Editing a nanobody against a bacterial acetyltransferase

The target, a GCN5-related N-acetyltransferase: MIPDLTYRLATEADLPAIIAMLADDPLGAQRERLETPLPDCYLRAFDRIKNDPNQELTVVELNGAIAGTFHLTFLPYLTHQGGLRAQIEAVRVSAAHRGKGLGTQMFNYAIERATEKGCYVLQLTTDKQRPRAIQFYESLGFKATHEGMKRKLTS

The starting binder, a nanobody of 126 residues: QVQLVESGGGPVEAGGSLRLSCAASGRTDGILQYAWFRQAPGKEREFLSVLRWALRRTSIADSVKGRFTMSRDPAKITVYLQMNGLKPEDTAVYYCAASSIIISPGLRYYLEDADWGQGTQVTVSS

Predicted structure:
């Protein structure tokens, strides 16, 4: 049985649940500040996301409960004859809903949403130290064709 | 692989209605779209409709818009084609397709990666 998920744009009220999911791993727990009330940095970031038509922060619901989240960014360029790219980031399934095929369905949604927007490609980056994640993305039709390069701009 | 079983075809009088079903089983979790096609004798396979499963969005070919609608039942992993106002020219074998690649009207790669059902015959008498 395929889980019957509902997808919607996040509201400010969703942020505590979203941040909780982002913090729900060893790296996330060290990086994120899951506090009550939420630090102002998240509210300012959300305001920027909400007001940008090229940013879609999505909440995934199952049976009326938040079960996951992901963030789509739409990237217009001149290259590829004015091609539009989509990038997916911050994909999380809540701990209570893992192992039920939600990841696949969330990516199915993201692929179709990017196609609907007129994107010619959906891209992501992943940690090279996560080989199971790479196998998962390949099963969805992603191909590792490029190297990711990062340079820190702050200490 | 996905297995697709169509049903609900048969004879019908002009002006009548039929509802076709396509039940999917197997590895359905990777399927992005389900589609209905038809093929009349001596003609190429014609696109009728597509359902984008995750978006819950359908598109209907202009030739049947207003008469045909497509829907789904997620609990049964089944898609339907409701056909109203049937005409003798609707006589054809109707096929269900499932694809992990985006299906477009008139698309040439539906023969590459789509899974197809065996088809169900619809015969519309005058």
């Amino acid at each position: 049985m395929i889980p019957d998920l509902t997808y919607r744009l996040a509201t400010e009220a969703d942020l505590p649940a979203i941040i909780a999911m982002l913090a729900d791993d060893p790296l996330g727990a060290q990086r994120e500040r899951l506090e009550t009330p939420l630090p102002d940095c998240y509210l300012r970031a959300f305001d920027r996301i909400k007001n940008d038509p090229n940013q879609e922060l999505t909440v995934v619901e199952l049976n009326g409960a938040i079960a996951g989240t992901f963030h789509l960014t739409f990237l217009p360029y001149l290259t590829h004859q004015g091609g539009l790219r989509a990038q997916i980031e911050a994909v999380r399934v809540s701990a209570a809903h893992r192992g039920k095929g939600l990841g696949t369905q969330m990516f199915n949604y993201a692929i179709e949403r990017a196609t609907e927007k007129g994107c010619y490609v959906l891209q992501l980056t992943t940690d090279k130290q996560r080989p199971r994640a790479i196998q998962f993305y390949e099963s969805l039709g992603f191909k590792a064709t490029h190297e990711g390069m990062k340079r820190k701009l702050t200490s | 692989q996905v297995q697709l079983v169509e049903s609900g075809g048969g004879p019908v009088e002009a002006g009548g209605s039929l509802r076709l079903s396509c039940a999917a089983s197997g590895r359905t979790d990777g399927i992005l779209q389900y589609a209905w096609f038809r093929q009349a004798p001596g003609k190429e396979r014609e696109f009728l409709s597509v359902l984008r499963w995750a978006l819950r969005r359908t598109s209907i070919a202009d030739s049947v818009k207003g008469r045909f609608t497509m829907s789904r039942d997620p609990a049964k992993i089944t898609v339907y084609l409701q056909m109203n106002g049937l005409k003798p020219e609707d006589t054809a074998v109707y096929y269900c397709a499932a694809s992990s690649i985006i299906i477009s009207p008139g698309l040439r790669y539906y023969l590459e990666d789509a899974d197809w059902g065996q088809g169900t015959q619809v015969t519309v008498s005058s």

The site centers on a target helix running from T104 to E116, flanked by the N-terminal stretch from I2 to Y7, loop residues G118 and C119, and S139 and L140 on another helix. At the start, the nanobody's CDR1 and CDR2 loops lie against the central helix, CDR3 reaches target T115, and CDR2 and the framework meet the N-terminal stretch. Numbering is sequential along each chain, rather than by an antibody scheme.

All structures and binding effects here are computed, not measured, and may be mistaken. Every edit is to the binder, and each variant is compared with the baseline, the best design so far.

1. Q: Is the T28I+L32F variant a stronger or weaker binder than the baseline? A: Much weaker, by prediction. In CDR1, T28 only grazes target I2, while L32 rests on target N108 and E112. The variant has no reliable pose. A phenyl ring may be too bulky against the helix, but the two edits cannot be separated.

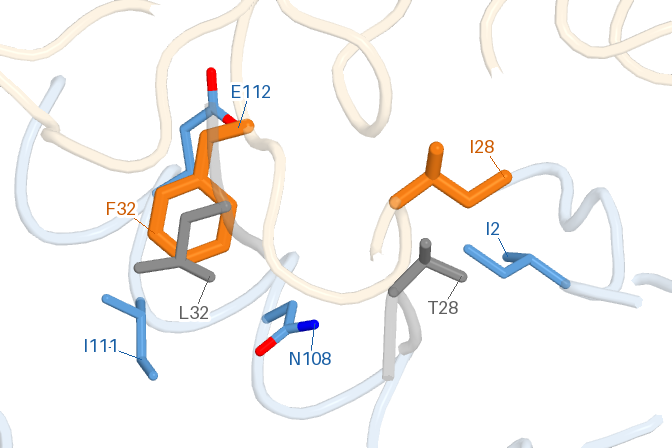
T28I+L32F near target I2, N108, I111 and E112, with old side chains gray, new ones orange and target residues blue. Dashes in these pictures mark polar contacts in a single prediction; the text counts only contacts that most of the models share.

2. Q: What impact does I31H have on binding strength? A: Predicted strength falls sharply. I31, in CDR1, makes only glancing contact with target N108, yet histidine leaves the model unable to place the binder confidently. So small a contact does not explain the loss; perhaps isoleucine helps shape the loop.

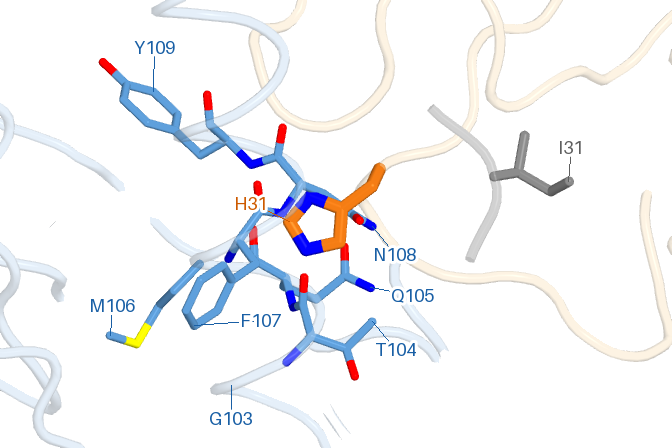
I31H laid onto the baseline's pose, beside target G103 through Y109.

3. Q: Would R56G+S100Q make the binder better? A: Probably not; its predicted binding is far worse. R56, in CDR2, forms a salt bridge with target D4 and a hydrogen bond to the backbone of target L5, while S100, in CDR3, has no lasting contact. No dependable pose emerges. Glycine cannot replace either side-chain interaction, making R56G the likelier cause, though it is not tested alone.

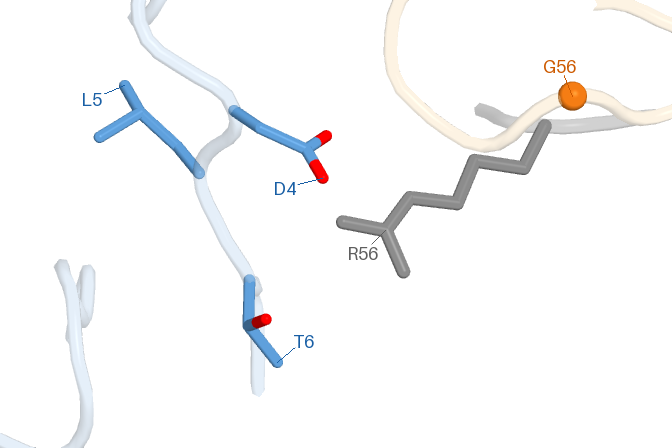
R56G laid onto the baseline's pose, with target D4, L5 and T6.

4. Q: Does G30L weaken or strengthen the grip on the target? A: It is predicted to strengthen it. G30, in CDR1, just brushes target N108. Leucine extends that light touch to target T104, S139 and L140, although binder L55 loses its packing on target E116. A modest hydrophobic side chain may suit the space between the two helices, or steady a loop that glycine leaves flexible. G30L joins the baseline.

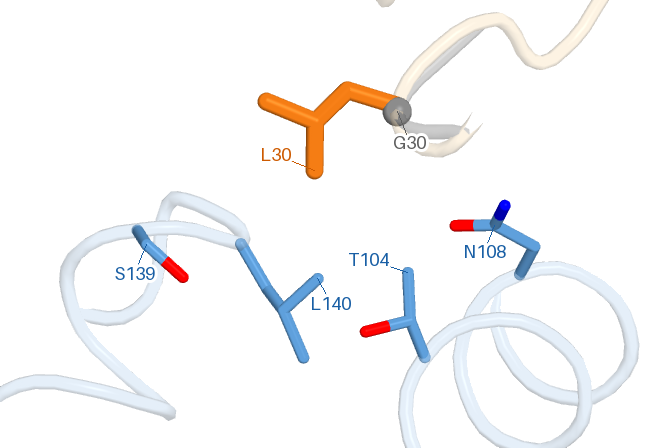
G30L with target T104, N108, S139 and L140.

5. Q: Does L55I give a stronger or weaker binder than the baseline? A: Weaker, in the model. L55, in CDR2, lies across target Y109, E112 and R113. Isoleucine keeps the first two contacts and loses R113. It is just as large but branches closer to the backbone, which suggests that shape matters here. Leucine stays.

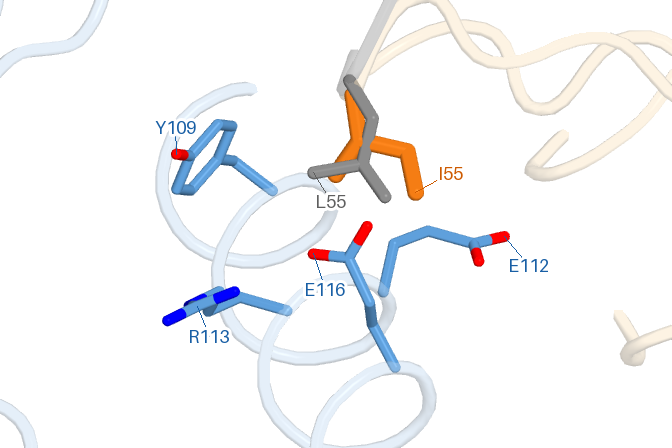
L55I with target Y109, E112, R113 and E116.

6. Q: How does R52L+A54S affect binding strength? A: Computed strength increases. In CDR2, R52 gives up its salt bridge with target E112, which leucine touches only lightly, and binder Q33 loses its hydrogen bond to the same glutamate. Position 54 keeps its packing on target Y109, drops target N108, and now bonds to E112 through its backbone. Binder L55 adds a backbone bond to E112 and regains target E116, while binder L32 picks up target I111.

The target's glutamate thus trades side-chain partners for backbone ones, possibly seating the loop more snugly. Neither edit can claim the credit alone, and both are carried forward.

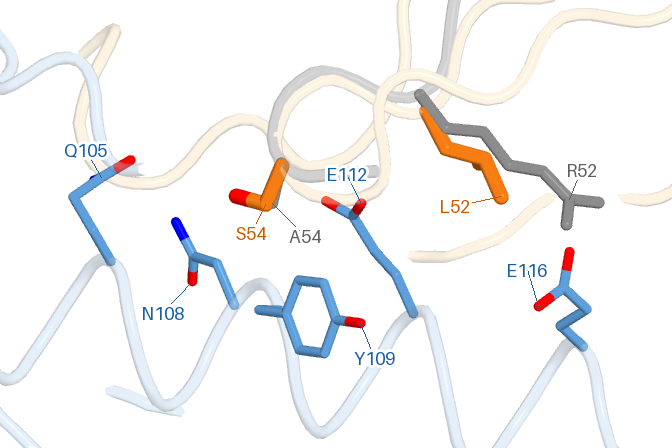
R52L+A54S with target Q105, N108, Y109, E112 and E116.

7. Q: Would L30S+R56G improve the binder? A: Probably not; modelled binding is much worse. The edits remove the leucine that skims target T104, N108 and L140 and the arginine that holds target D4 and L5, leaving no trustworthy pose. Both variants containing R56G lose their pose, which strengthens the suspicion that the arginine is an anchor, though L30S may also contribute.

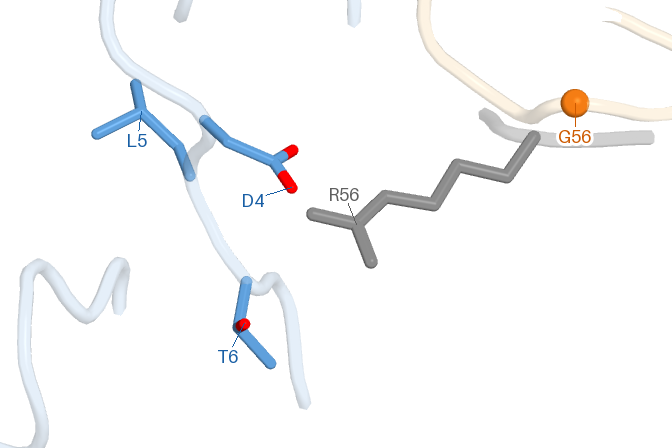
R56G with target D4, L5 and T6.

8. Q: Does L32N loosen or tighten the grip? A: The predicted grip loosens greatly. L32 covers target N108, I111 and E112, whereas asparagine keeps only E112, to which it adds a hydrogen bond. Binder S54 also gains a bond to E112, but binder D29 loses its backbone bond to target Q105. The new polar contacts apparently cannot make up for leucine's broader nonpolar packing.

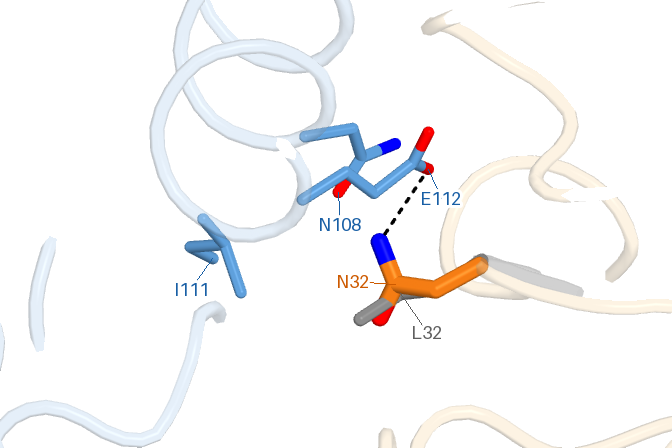
L32N with target N108, I111 and E112.

9. Q: Is the L55V variant stronger or weaker than the baseline? A: Far weaker, the computation suggests. L55 now spans target Y109, E112, R113 and E116, with its backbone bonded to E112. With valine, the binder's placement becomes uncertain. Valine shares isoleucine's early branch and is smaller still, so it plausibly fits this patch even less well.

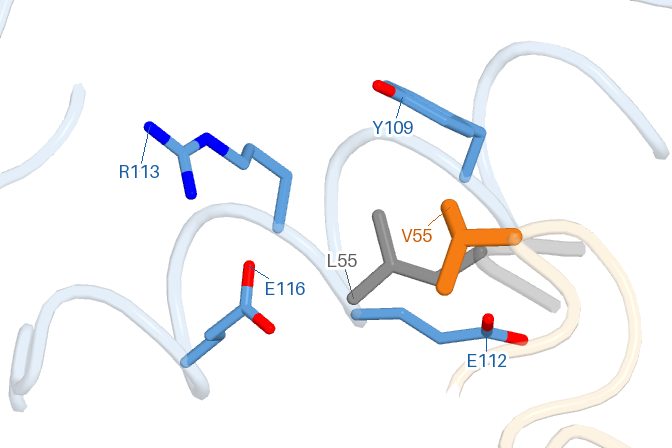
L55V laid onto the baseline's pose, with target Y109, E112, R113 and E116.

10. Q: What does W53F+L55Y do to binding strength? A: It lowers predicted strength steeply. W53, in CDR2, lightly touches target I2, Q105 and E112, while L55 makes its broad contact with the helix. The model finds no convincing pose for the variant. Tyrosine may crowd the helix, or the smaller ring at 53 may unsettle the loop; this pairing cannot tell us which.

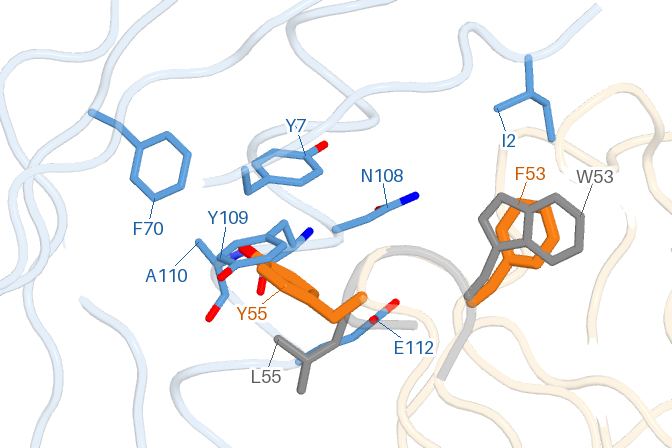
W53F+L55Y laid onto the baseline's pose, near target I2, Y7, N108, Y109 and E112.

11. Q: Would I103R make the binder better? A: Probably, yes; predicted binding improves. I103, in CDR3, has no persistent target contact, and arginine only grazes target T115. The clearer change is next door, where binder S104 now packs against target G118 and hydrogen-bonds to the backbone of target C119. The benefit may be indirect, with a solvent-friendly side chain letting the loop settle beyond the helix's end. I103R enters the baseline.

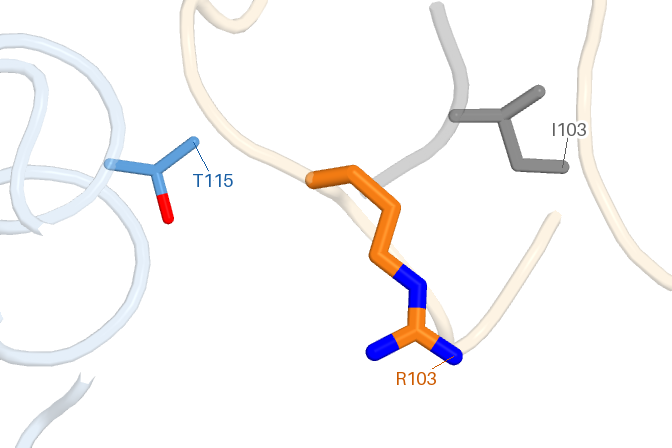
I103R beside target T115, with the old binder laid onto the new pose.

12. Q: On this updated baseline, does L32N weaken or strengthen the grip? A: It weakens it greatly in the prediction. Leucine sits on target N108 and E112; asparagine packs and hydrogen-bonds with E112 alone. Binder D29 gains contact with target I2, evidently too little to compensate. The preference for leucine holds in both backgrounds.

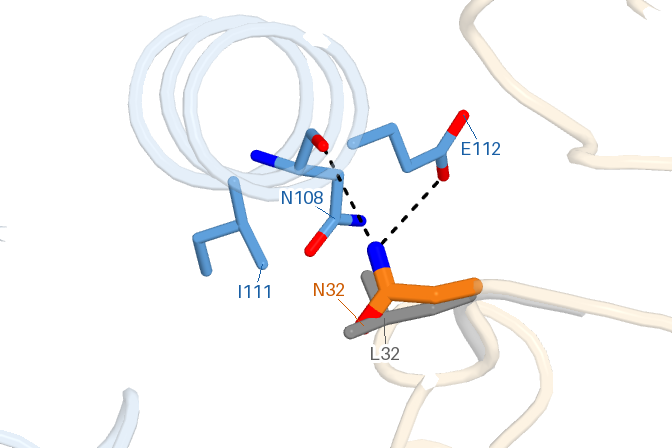
L32N in the updated baseline, with target N108, I111 and E112.

13. Q: Is L30W a stronger or weaker binder than the baseline? A: Much weaker, as modelled. Tryptophan turns leucine's light touches on target T104, S139 and L140 into firm packing, and binder D29 gains target I2. However, position 30 and binder S54 both lose target N108, and binder S104 lets go of target G118 and C119. The large ring may shift the whole binder, improving one edge of the interface at the other's expense.

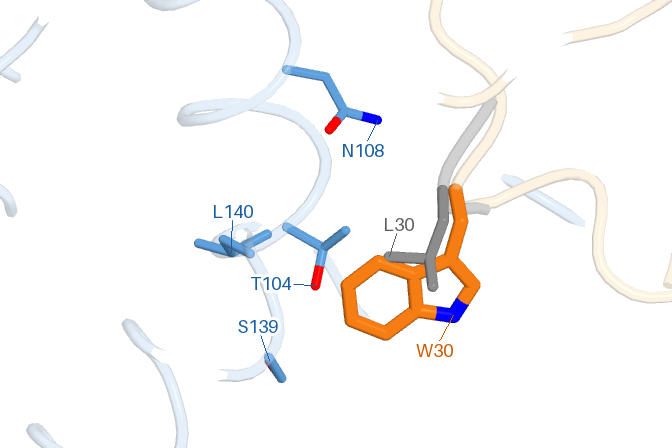
L30W with target T104, N108, S139 and L140.

14. Q: What is the effect of L55F on binding strength? A: Expected strength drops heavily. Phenylalanine keeps leucine's contacts with target Y109, E112, R113 and E116, including the backbone bond. Binder L52 gains target E116, while binder S104 slips off target G118. These small changes do not explain so large a loss, though the ring may fit the same surface less comfortably.

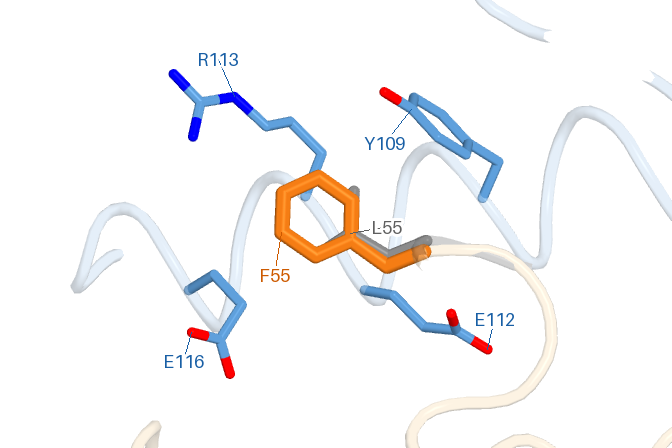
L55F with target Y109, E112, R113 and E116.

15. Q: Would L32N+R108V give a better binder? A: Probably not; it is predicted to bind far worse. N32 again trades packing on target N108 for a hydrogen bond to target E112. Binder position 108, in CDR3, makes no sustained contact as arginine or valine. Binder D29 gains target I2 and binder S54 adds a bond to E112, but binder S104 loses target G118 and C119. L32N alone causes a large predicted drop, so R108V offers no rescue and its own effect is unclear.

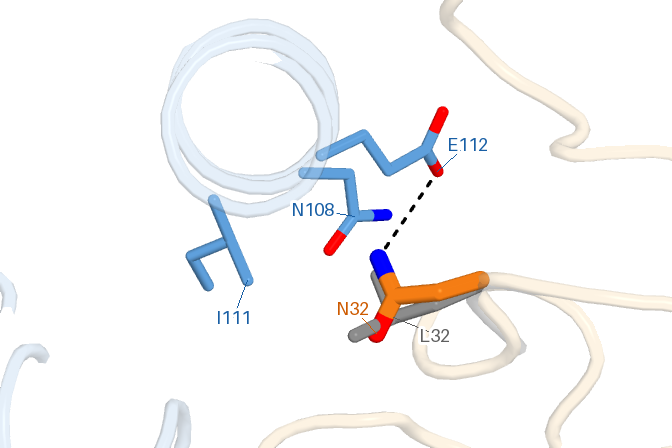
The L32N edit of this pair, with target N108, I111 and E112.

16. Q: Does L52Y weaken or strengthen the hold on the target? A: It weakens the computed hold. L52 now packs against target E112, which tyrosine merely brushes, and binder S104 loses both target G118 and C119. The longer, rigid side chain may sit poorly here and disturb CDR3.

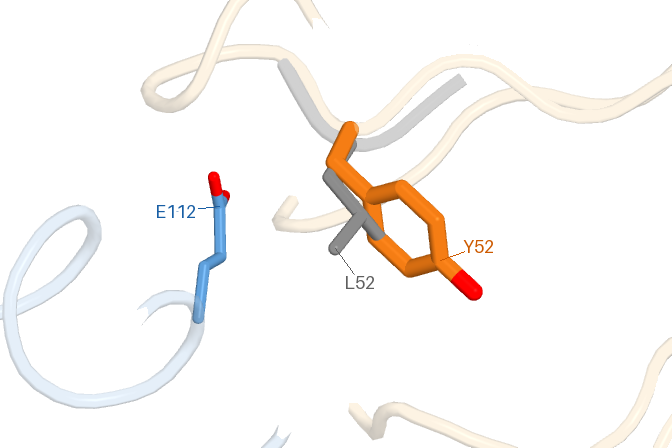
L52Y with target E112.

17. Q: Is the L32N+I102V variant stronger or weaker than the baseline? A: Far weaker, by prediction. N32 loses target N108 and packs on target E112, this time without a hydrogen bond. In CDR3, shortening I102 to valine removes its steady contact with target T115. That could add to the loss, but L32N is enough to account for a large one.

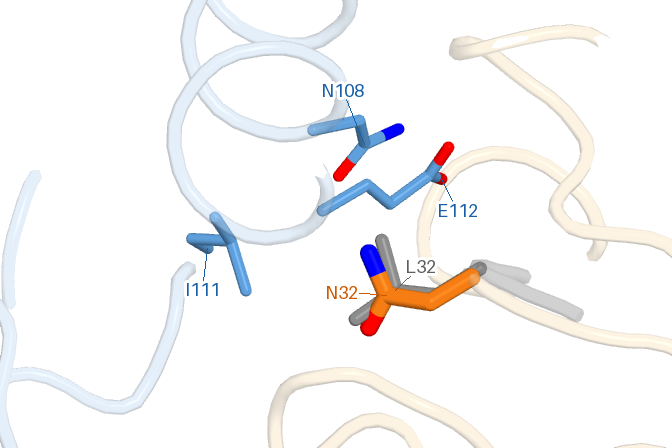
The L32N edit of this variant, with target N108, I111 and E112.

The best design overall is G30L+R52L+A54S+I103R. It is predicted to bind far better than the start, with a confidently modelled interface.

Its sequence: QVQLVESGGGPVEAGGSLRLSCAASGRTDLILQYAWFRQAPGKEREFLSVLLWSLRRTSIADSVKGRFTMSRDPAKITVYLQMNGLKPEDTAVYYCAASSIIRSPGLRYYLEDADWGQGTQVTVSS

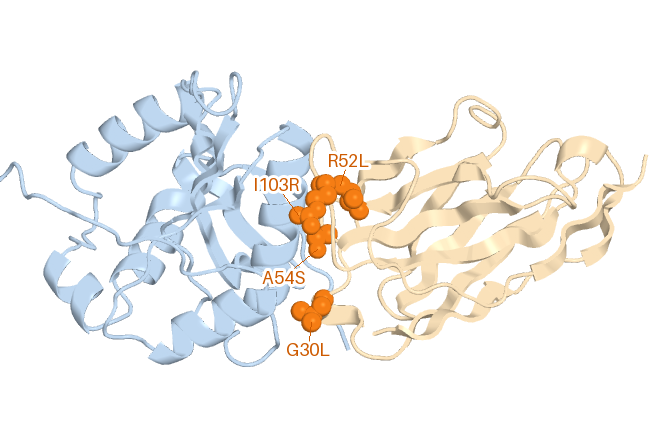
The final complex, with the target pale blue, the binder pale orange and the side chains that differ from the start as orange spheres.

What does this target want from a binder? The predictions favor close aliphatic packing along its central helix. Binder L32 covers target N108 and E112, and binder L55 spans target Y109, E112, R113 and E116. Leucine beats every replacement tried at both positions. Target E112 is well served by backbone hydrogen bonds from binder 54 and 55, in a loop carrying L52 and S54, and does not appear to need a salt bridge.

Around this core, the models favor keeping the positive charges: binder R56 and R72 against target D4, and binder R57 against target E116. Of these, only R56 is edited, and never alone. Binder D29 bonds through its backbone to target Q105 and N108, while framework P74 and I77 rest on target D4 and I2. At the edges, the predictions favor leucine at binder 30, isoleucine at 31, the retained I102 against target T115, and arginine at 103, which accompanies binder S104's contacts with target G118 and C119.

The predictions argue against asparagine at binder 32, histidine at 31, early-branching side chains at 55, and the aromatic rings tried at 30, 52 and 55. An extra hydrogen bond or tighter local packing can still come with weaker predicted binding, so each edit is best judged across the whole interface.